Substitutions in a minibinder against TsaE

The site on TsaE, a tRNA threonylcarbamoyladenosine biosynthesis protein from unclassified Candidatus Omnitrophota, posed a mixed chemical problem. A binder had to satisfy the backbone hydrogen-bonding groups of a strand, cover nearby hydrophobic side chains, and accommodate the lysines and acidic residues around them.

Target sequence: MKSFEYLSQSEKETLRLGAELAPYLRWGSIVCLFGDLGSGKTTFTKGIAQGLKINQKKVNSPTFVLLNIYAGKKPLYHFDLYRMEETGEILNIGYEEFLYGDGVAVVEWADKLGDLMPKEYMSVTFVHQDNNNRLIQFEPRGKHYVGMLKKMSQSRGGMKSKIK

Starting binder, 69 residues: SEARALAALAAQGHELTVAEVKRLVRAYWELFEDEPPDSQPMPVRFRGGGRAILDPPTSDELAERLRRQ

Predicted structure:
Amino acid sequence: MKSFEYLSQSEKETLRLGAELAPYLRWGSIVCLFGDLGSGKTTFTKGIAQGLKINQKKVNSPTFVLLNIYAGKKPLYHFDLYRMEETGEILNIGYEEFLYGDGVAVVEWADKLGDLMPKEYMSVTFVHQDNNNRLIQFEPRGKHYVGMLKKMSQSRGGMKSKIK
Amino acid sequence: SEARALAALAAQGHELTVAEVKRLVRAYWELFEDEPPDSQPMPVRFRGGGRAILDPPTSDELAERLRRQ
Repeated sequence: MKSFEYLSQSEKETLRLGAELAPYLRWGSIVCLFGDLGSGKTTFTKGIAQGLKINQKKVNSPTFVLLNIYAGKKPLYHFDLYRMEETGEILNIGYEEFLYGDGVAVVEWADKLGDLMPKEYMSVTFVHQDNNNRLIQFEPRGKHYVGMLKKMSQSRGGMKSKIK
Repeated sequence: SEARALAALAAQGHELTVAEVKRLVRAYWELFEDEPPDSQPMPVRFRGGGRAILDPPTSDELAERLRRQ
């Protein structure tokens, strides 16, 4: 499976989609989020947090830091790179040690990473559509993430049909 | 325990390594035993100069704090 697309019609659907992905995020999983302001990246991250049994109401875009950490059985490392001006800023917090570690890393505005982009990750792109609709595109990078997407798409939970 | 010492150092504003932060995060979760109460955000400083927030406030908590200022 090379990709999976979902048409989300609400914030609730976007949140549910993140929650449906969470059971398949093993230790060391990396999710990179792409899309414009207000496209649903943080809402999706709240869904992941909910599925990891983390209080999703604490999940917001970091204001004065690049990283928020949420404790749990699988810790959530939430990076938001919107305000990052130089890659040295994320290197100062040990970016790679969090990505290749014992929790789940979610990176908003991951296109800011440049050469620091991981080789294997789940890519999730959010595209504005009409009204409250968002096209959410999952593109796995690496065998582990291909297997993850396959399992998620087969579960049938809150995950619905491909884009037409 | 090491976890309590790391928490005290973080609360005092001391810089921690990434490994120390990860041990603190694990101990923080074990302290709550899968039932976390309302807890205060803990700013964390890294030896590399960067910063993070452990267990940041909810949107409601942040809005309330701003109204009191």

The binder's second strand initially paired with target L67 and I69, while its second helix lay against target E97, F98 and the A71–K73 loop. All structures here, and all gains, losses and ties, were computed rather than measured. The starting design served as the first lead. Residues belong to the binder unless marked as the target's.

1. Engineered into the current lead, F46Y+I53V+D55P was predicted to loosen binding greatly. No reliable complex emerged. F46 had covered target I93 and F98, while I53 and D55 had paired with the target strand. Proline lacks an amide hydrogen and may have disrupted that pairing.

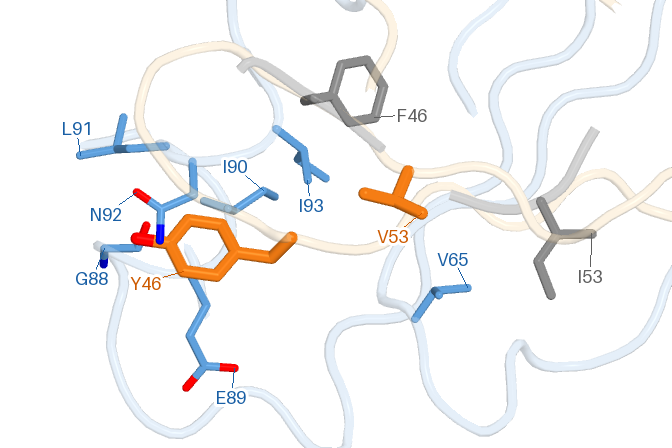
F46Y and I53V overlaid on the earlier pose near target V65, N92 and I93, with old side chains gray, new ones orange and target residues blue. These views use one predicted model apiece and draw its polar contacts as dashes; the description keeps to bonds found in a majority of the models.

2. The binder with S39D+D55T+A63L underperformed the current lead in the predictions. The salt bridge to target K58 moved from D55 to D39, T55 added a backbone hydrogen bond to target A71, and L63 made no lasting contact. Lost packing, of P56 against target N68 and Y70 and of W29 against target A71, may have outweighed the gains.

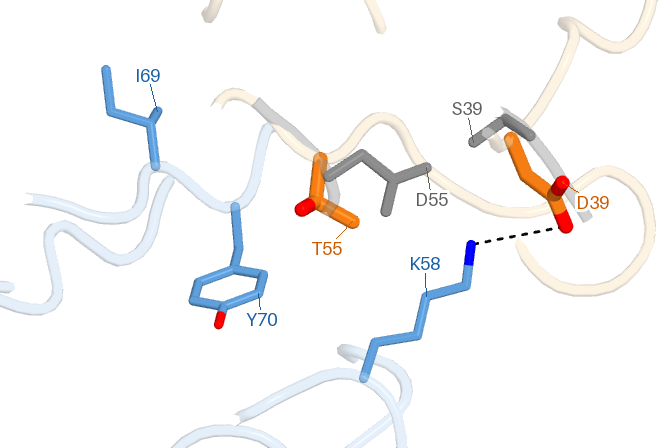
D55T and S39D with target K58, I69 and Y70.

3. In the modelled complex, Y28N+F46E+L54E was a strongly affinity-reducing change. The binder could not be placed with confidence. Y28 had rested on target A71, F46 on target I93 and F98, and L54 on target I69. Polar or charged replacements probably suited these nonpolar partners poorly.

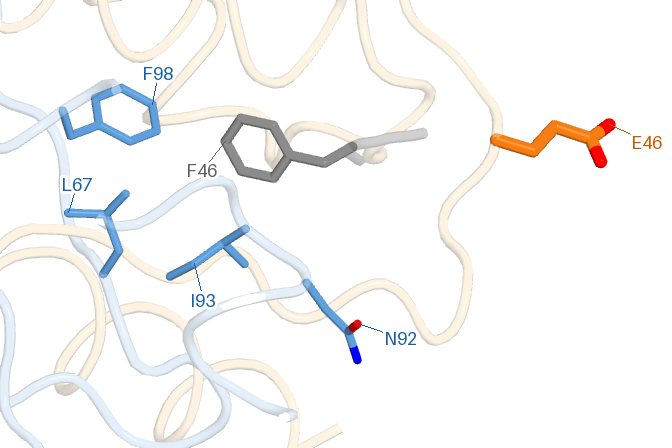
F46E overlaid on the earlier pose, with target L67, I93 and F98.

4. The R26L+I53A mutant was expected to bind far less avidly than the current lead. Its position on the target was uncertain. R26 had only grazed target D102, whereas I53 had contacted target V65 and paired with target L67 and I69. Losing a branched, strand-favoring side chain at 53 seemed the likelier cause.

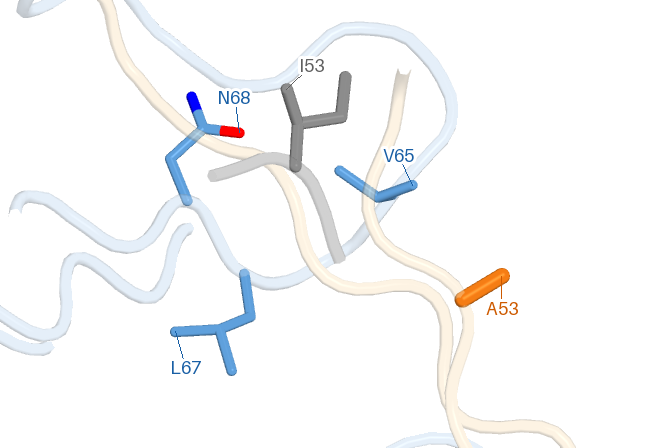
I53A overlaid on the earlier pose, with target V65, L67 and N68.

5. With L31A+D55F+S59R, binding was expected to increase, and this mutant became the current lead. F55 traded the salt bridge to target K58 for packing against target N68 and Y70 and a further backbone bond to target A71. P56 and E61 gained hydrogen bonds to target K58 and N55, respectively. Position 59 lost its bond to target N60 and A31 had no stable contact, so the aromatic ring was the most plausible contributor, though it was not tested alone.

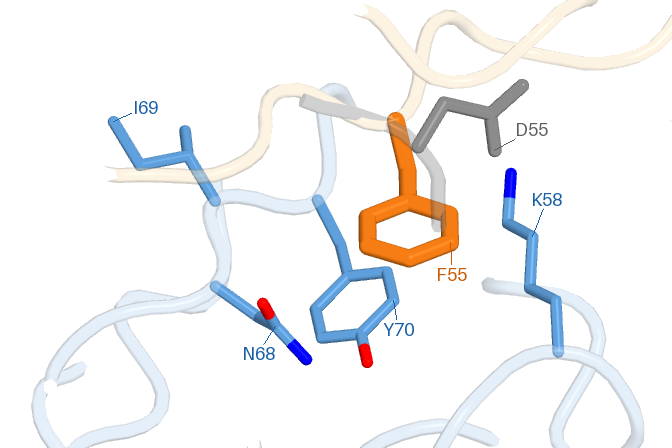
D55F with target K58, N68, I69 and Y70.

6. Introduced into the current lead, L24I+W29F+T58F weakened predicted binding. F29 still met target G72 and K73, and I24 stayed out of the interface. F58 settled against target N55, while the hydrogen bonds from E61 to that residue and from P56 to target K58 disappeared. The new ring may have displaced these polar contacts.

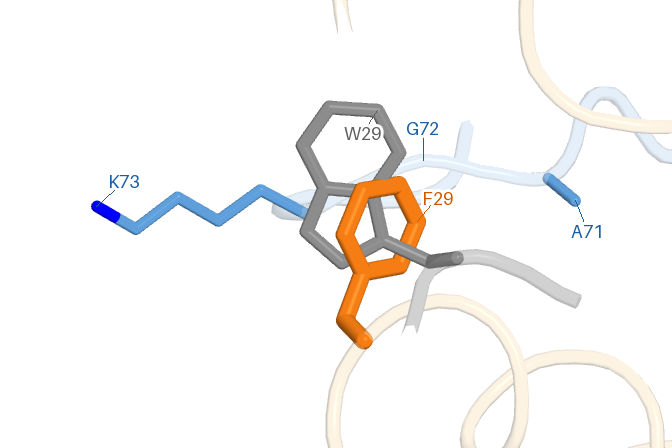
W29F with target A71, G72 and K73.

7. The binder with W29Y+G49Y+A52W fell far short of the current lead in computed affinity. Y29 kept the existing loop contacts, and Y49 only brushed target N92. W52 reached beyond target L67 to target I93 and F98, but F46 lost its hold on the latter, suggesting competition for the same space.

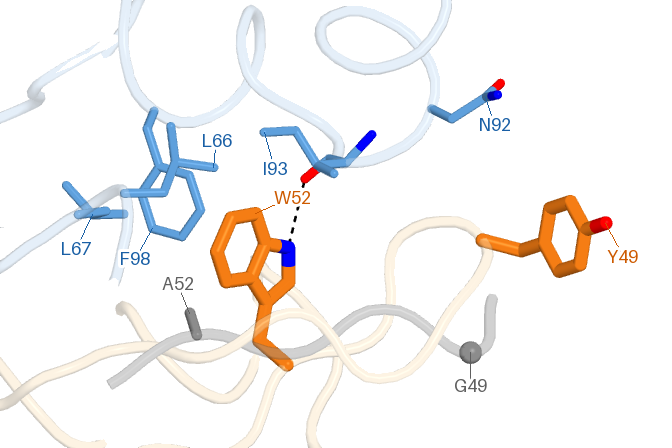
A52W and G49Y with target L67, N92, I93 and F98, the old binder overlaid on the new pose.

8. F55T+E61D was modelled as an affinity-reducing change. T55 retained the backbone pairing but no longer covered target N68. The shorter D61 kept the salt bridge to target K58 while losing target I54 and N55, and P56 lost its hydrogen bond. Reduced reach at either substituted position could have been responsible.

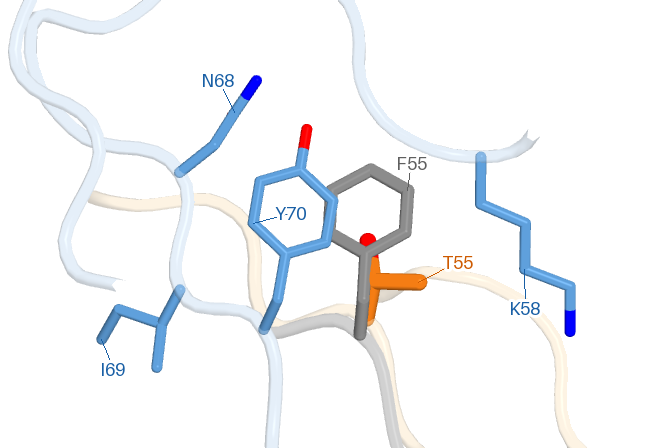
F55T with target K58, N68, I69 and Y70.

9. The R26Y+W29Y+G48Q mutant was predicted to bind much less avidly than the current lead. Y26 gained target P75 and D102, Y29 added target A71, and Q48 remained marginal. However, the binder shifted, and I53 lost both its packing on target V65 and its backbone bond to target L67. The new helix contacts apparently could not compensate for weaker strand pairing.

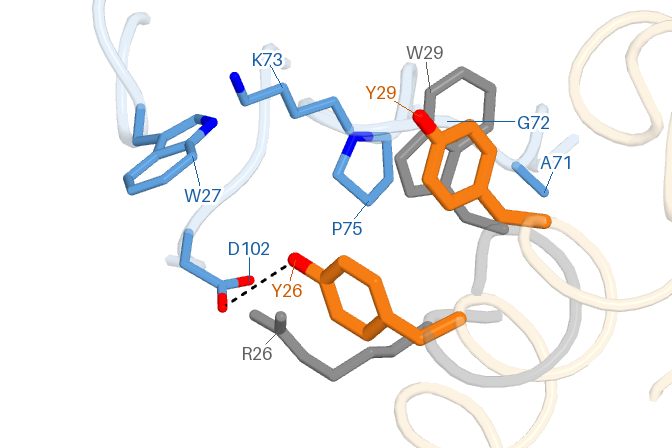
W29Y and R26Y with target A71, G72, K73, P75 and D102.

10. With V25R+I53V+F55L, binding was expected to decrease sharply. No dependable pose was found. V25 had sat against target I69, A71 and P75, a nonpolar patch probably ill suited to arginine. The other substitutions trimmed side chains on the pairing strand, so the cause remained unresolved.

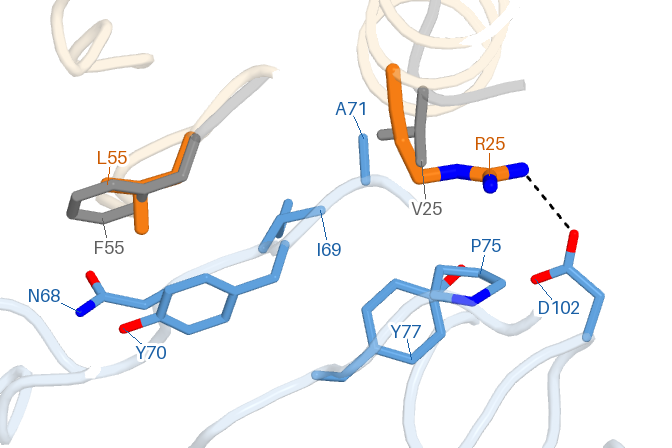
F55L and V25R with target N68, I69, Y70, A71 and P75.

11. Built into the current lead, V18P+L54V tightened predicted binding, and both substitutions were carried forward. P18 still lay on target E97 and F98, and V54 on target I69. Nearby, V21 gained target F98 and K22 formed a salt bridge with target E97; R68 also moved away from the like charge of target K53. Proline, often well tolerated at the start of a helix, may have seated this one more favorably, while valine suits a strand.

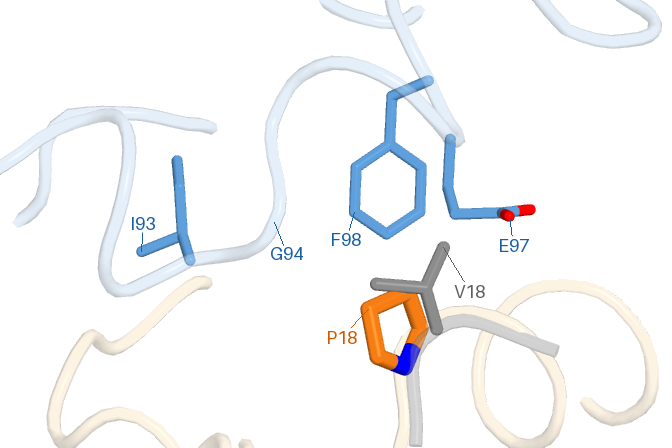
V18P with target I93, G94, E97 and F98.

12. The binder with P18V+G49K+F55Y was computed to underperform the current lead by a wide margin. V18 kept the same partners and K49 hardly met target N92, but the binder shifted and Y55 lost the packing and backbone bonds of F55. The salt bridge from K22 to target E97 also broke. Whether the added hydroxyl drove this movement was unclear.

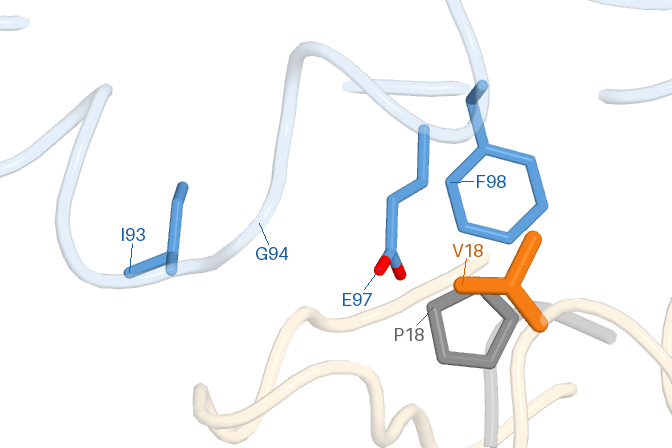
P18V with target I93, G94, E97 and F98.

13. K22L+Y28P+F46N was a severely affinity-reducing change in the calculations. No trustworthy complex was obtained. Leucine could not reproduce the salt bridge from K22 to target E97, and asparagine removed the ring covering target I93 and F98. Y28 had scarcely touched the target, but proline there could have distorted the helix.

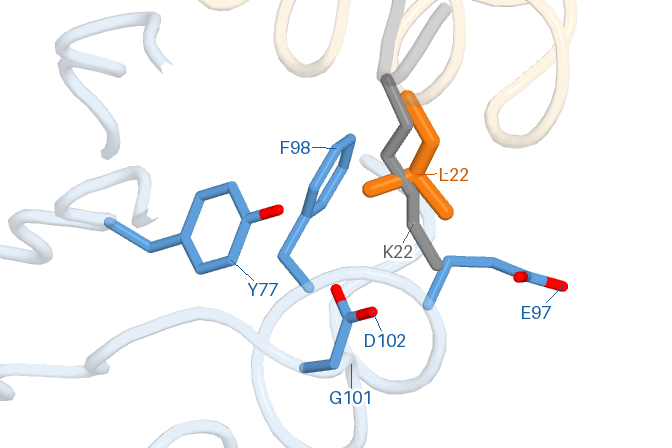
K22L with target Y77, E97, F98 and D102.

14. The W29Y+A52S+F55L mutant was expected to bind far more weakly than the current lead. Y29 held onto target G72 and K73, but S52 and L55 lost steady contact, and I53 came unpaired from target L67 and I69 as the binder moved. New polar contacts from D38 and S39 seemed a poor exchange for the strand.

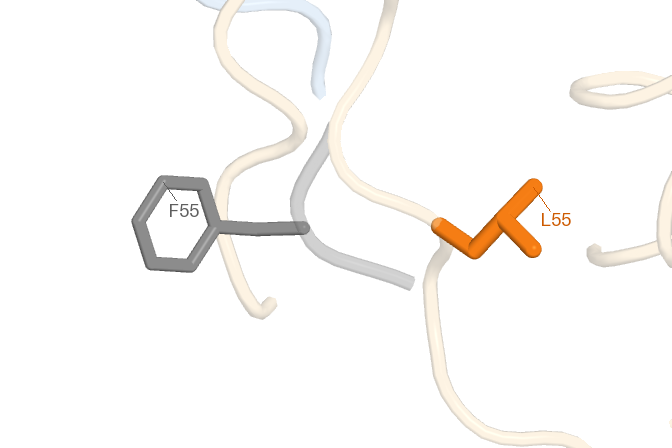
F55L with the old binder overlaid on the new pose and no target residue close enough to draw.

15. With V25A+F32P+Q40S, binding was expected to increase, making this mutant the current lead. A25 only skimmed target I69 and A71, where valine had packed, and P57 lost its contact with target A71. Loop positions 32 and 40 had no stable target contact before or after. The contacts did not explain the gain.

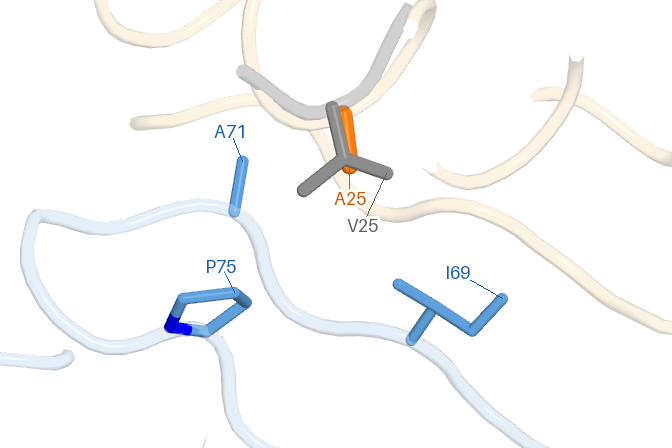
V25A with target I69, A71 and P75.

16. Engineered into the current lead, P18V+W29F greatly loosened modelled binding. Both positions kept their partners, and A25 and R26 gained contact with target P75. K22, however, lost its salt bridge to target E97, as in mutant 12. This suggested that P18 helped position K22, although W29F may also have contributed.

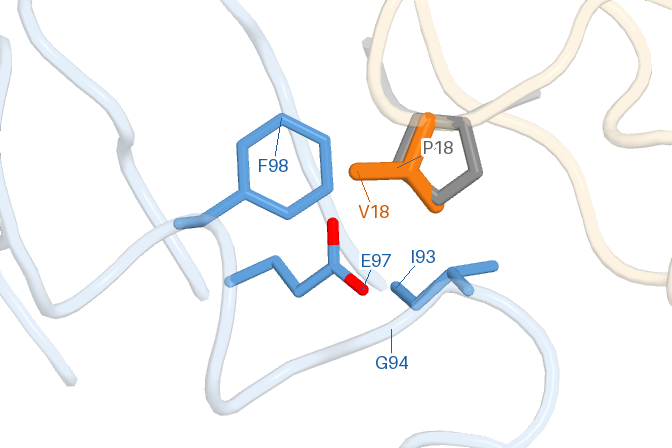
P18V beside target I93, G94, E97 and F98.

17. The binder with Q12S+Y28L+E35D roughly matched the current lead in predicted affinity and was not carried forward. Positions 12 and 35 stayed out of steady contact, and L28 grazed target A71 as tyrosine had. A new salt bridge from R26 to target D102 and packing of T58 on target K58 brought no evident net benefit.

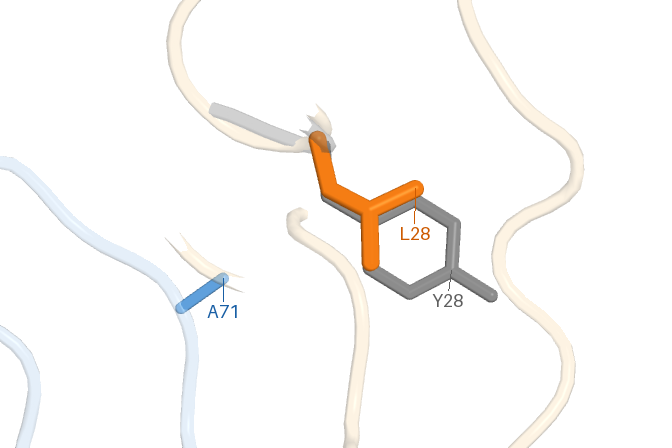
Y28L with target A71.

Mutant 15 was the best design overall, with a confidently modelled interface and far better predicted binding than the start. It carried V18P+V25A+L31A+F32P+Q40S+L54V+D55F+S59R.

Final sequence: SEARALAALAAQGHELTPAEVKRLARAYWEAPEDEPPDSSPMPVRFRGGGRAIVFPPTRDELAERLRRQ

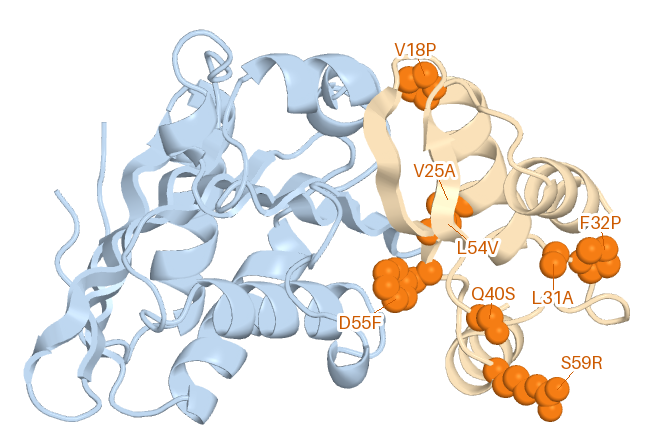
The final complex, with the target pale blue, the binder pale orange and side chains that differ from the start as orange spheres.

The predictions favored a binder strand paired with the backbone of target L67, I69 and A71. Along it, they preferred a small A52 against target L67, branched hydrophobic residues at 53 and 54 against target V65 and I69, and phenylalanine at 55 over target N68 and Y70. Target F98 was best covered by nonpolar P18, V21 and F46, with a positive K22 beside target E97. W29 against target G72 and K73, the P56 backbone bond to target K58, and a long acidic E61 reaching target N55 and K58 completed the main contacts. R68 again lay near target K53, a possible remaining repulsion.

The predictions disfavored mutants with polar replacements at 46, a bulky or polar residue at 52, a shortened side chain at 53, arginine at 25, or loss of P18, W29 or F55. Because substitutions always came in groups, these individual preferences remained inferences. Extra contacts elsewhere never made up for lost strand pairing in the models.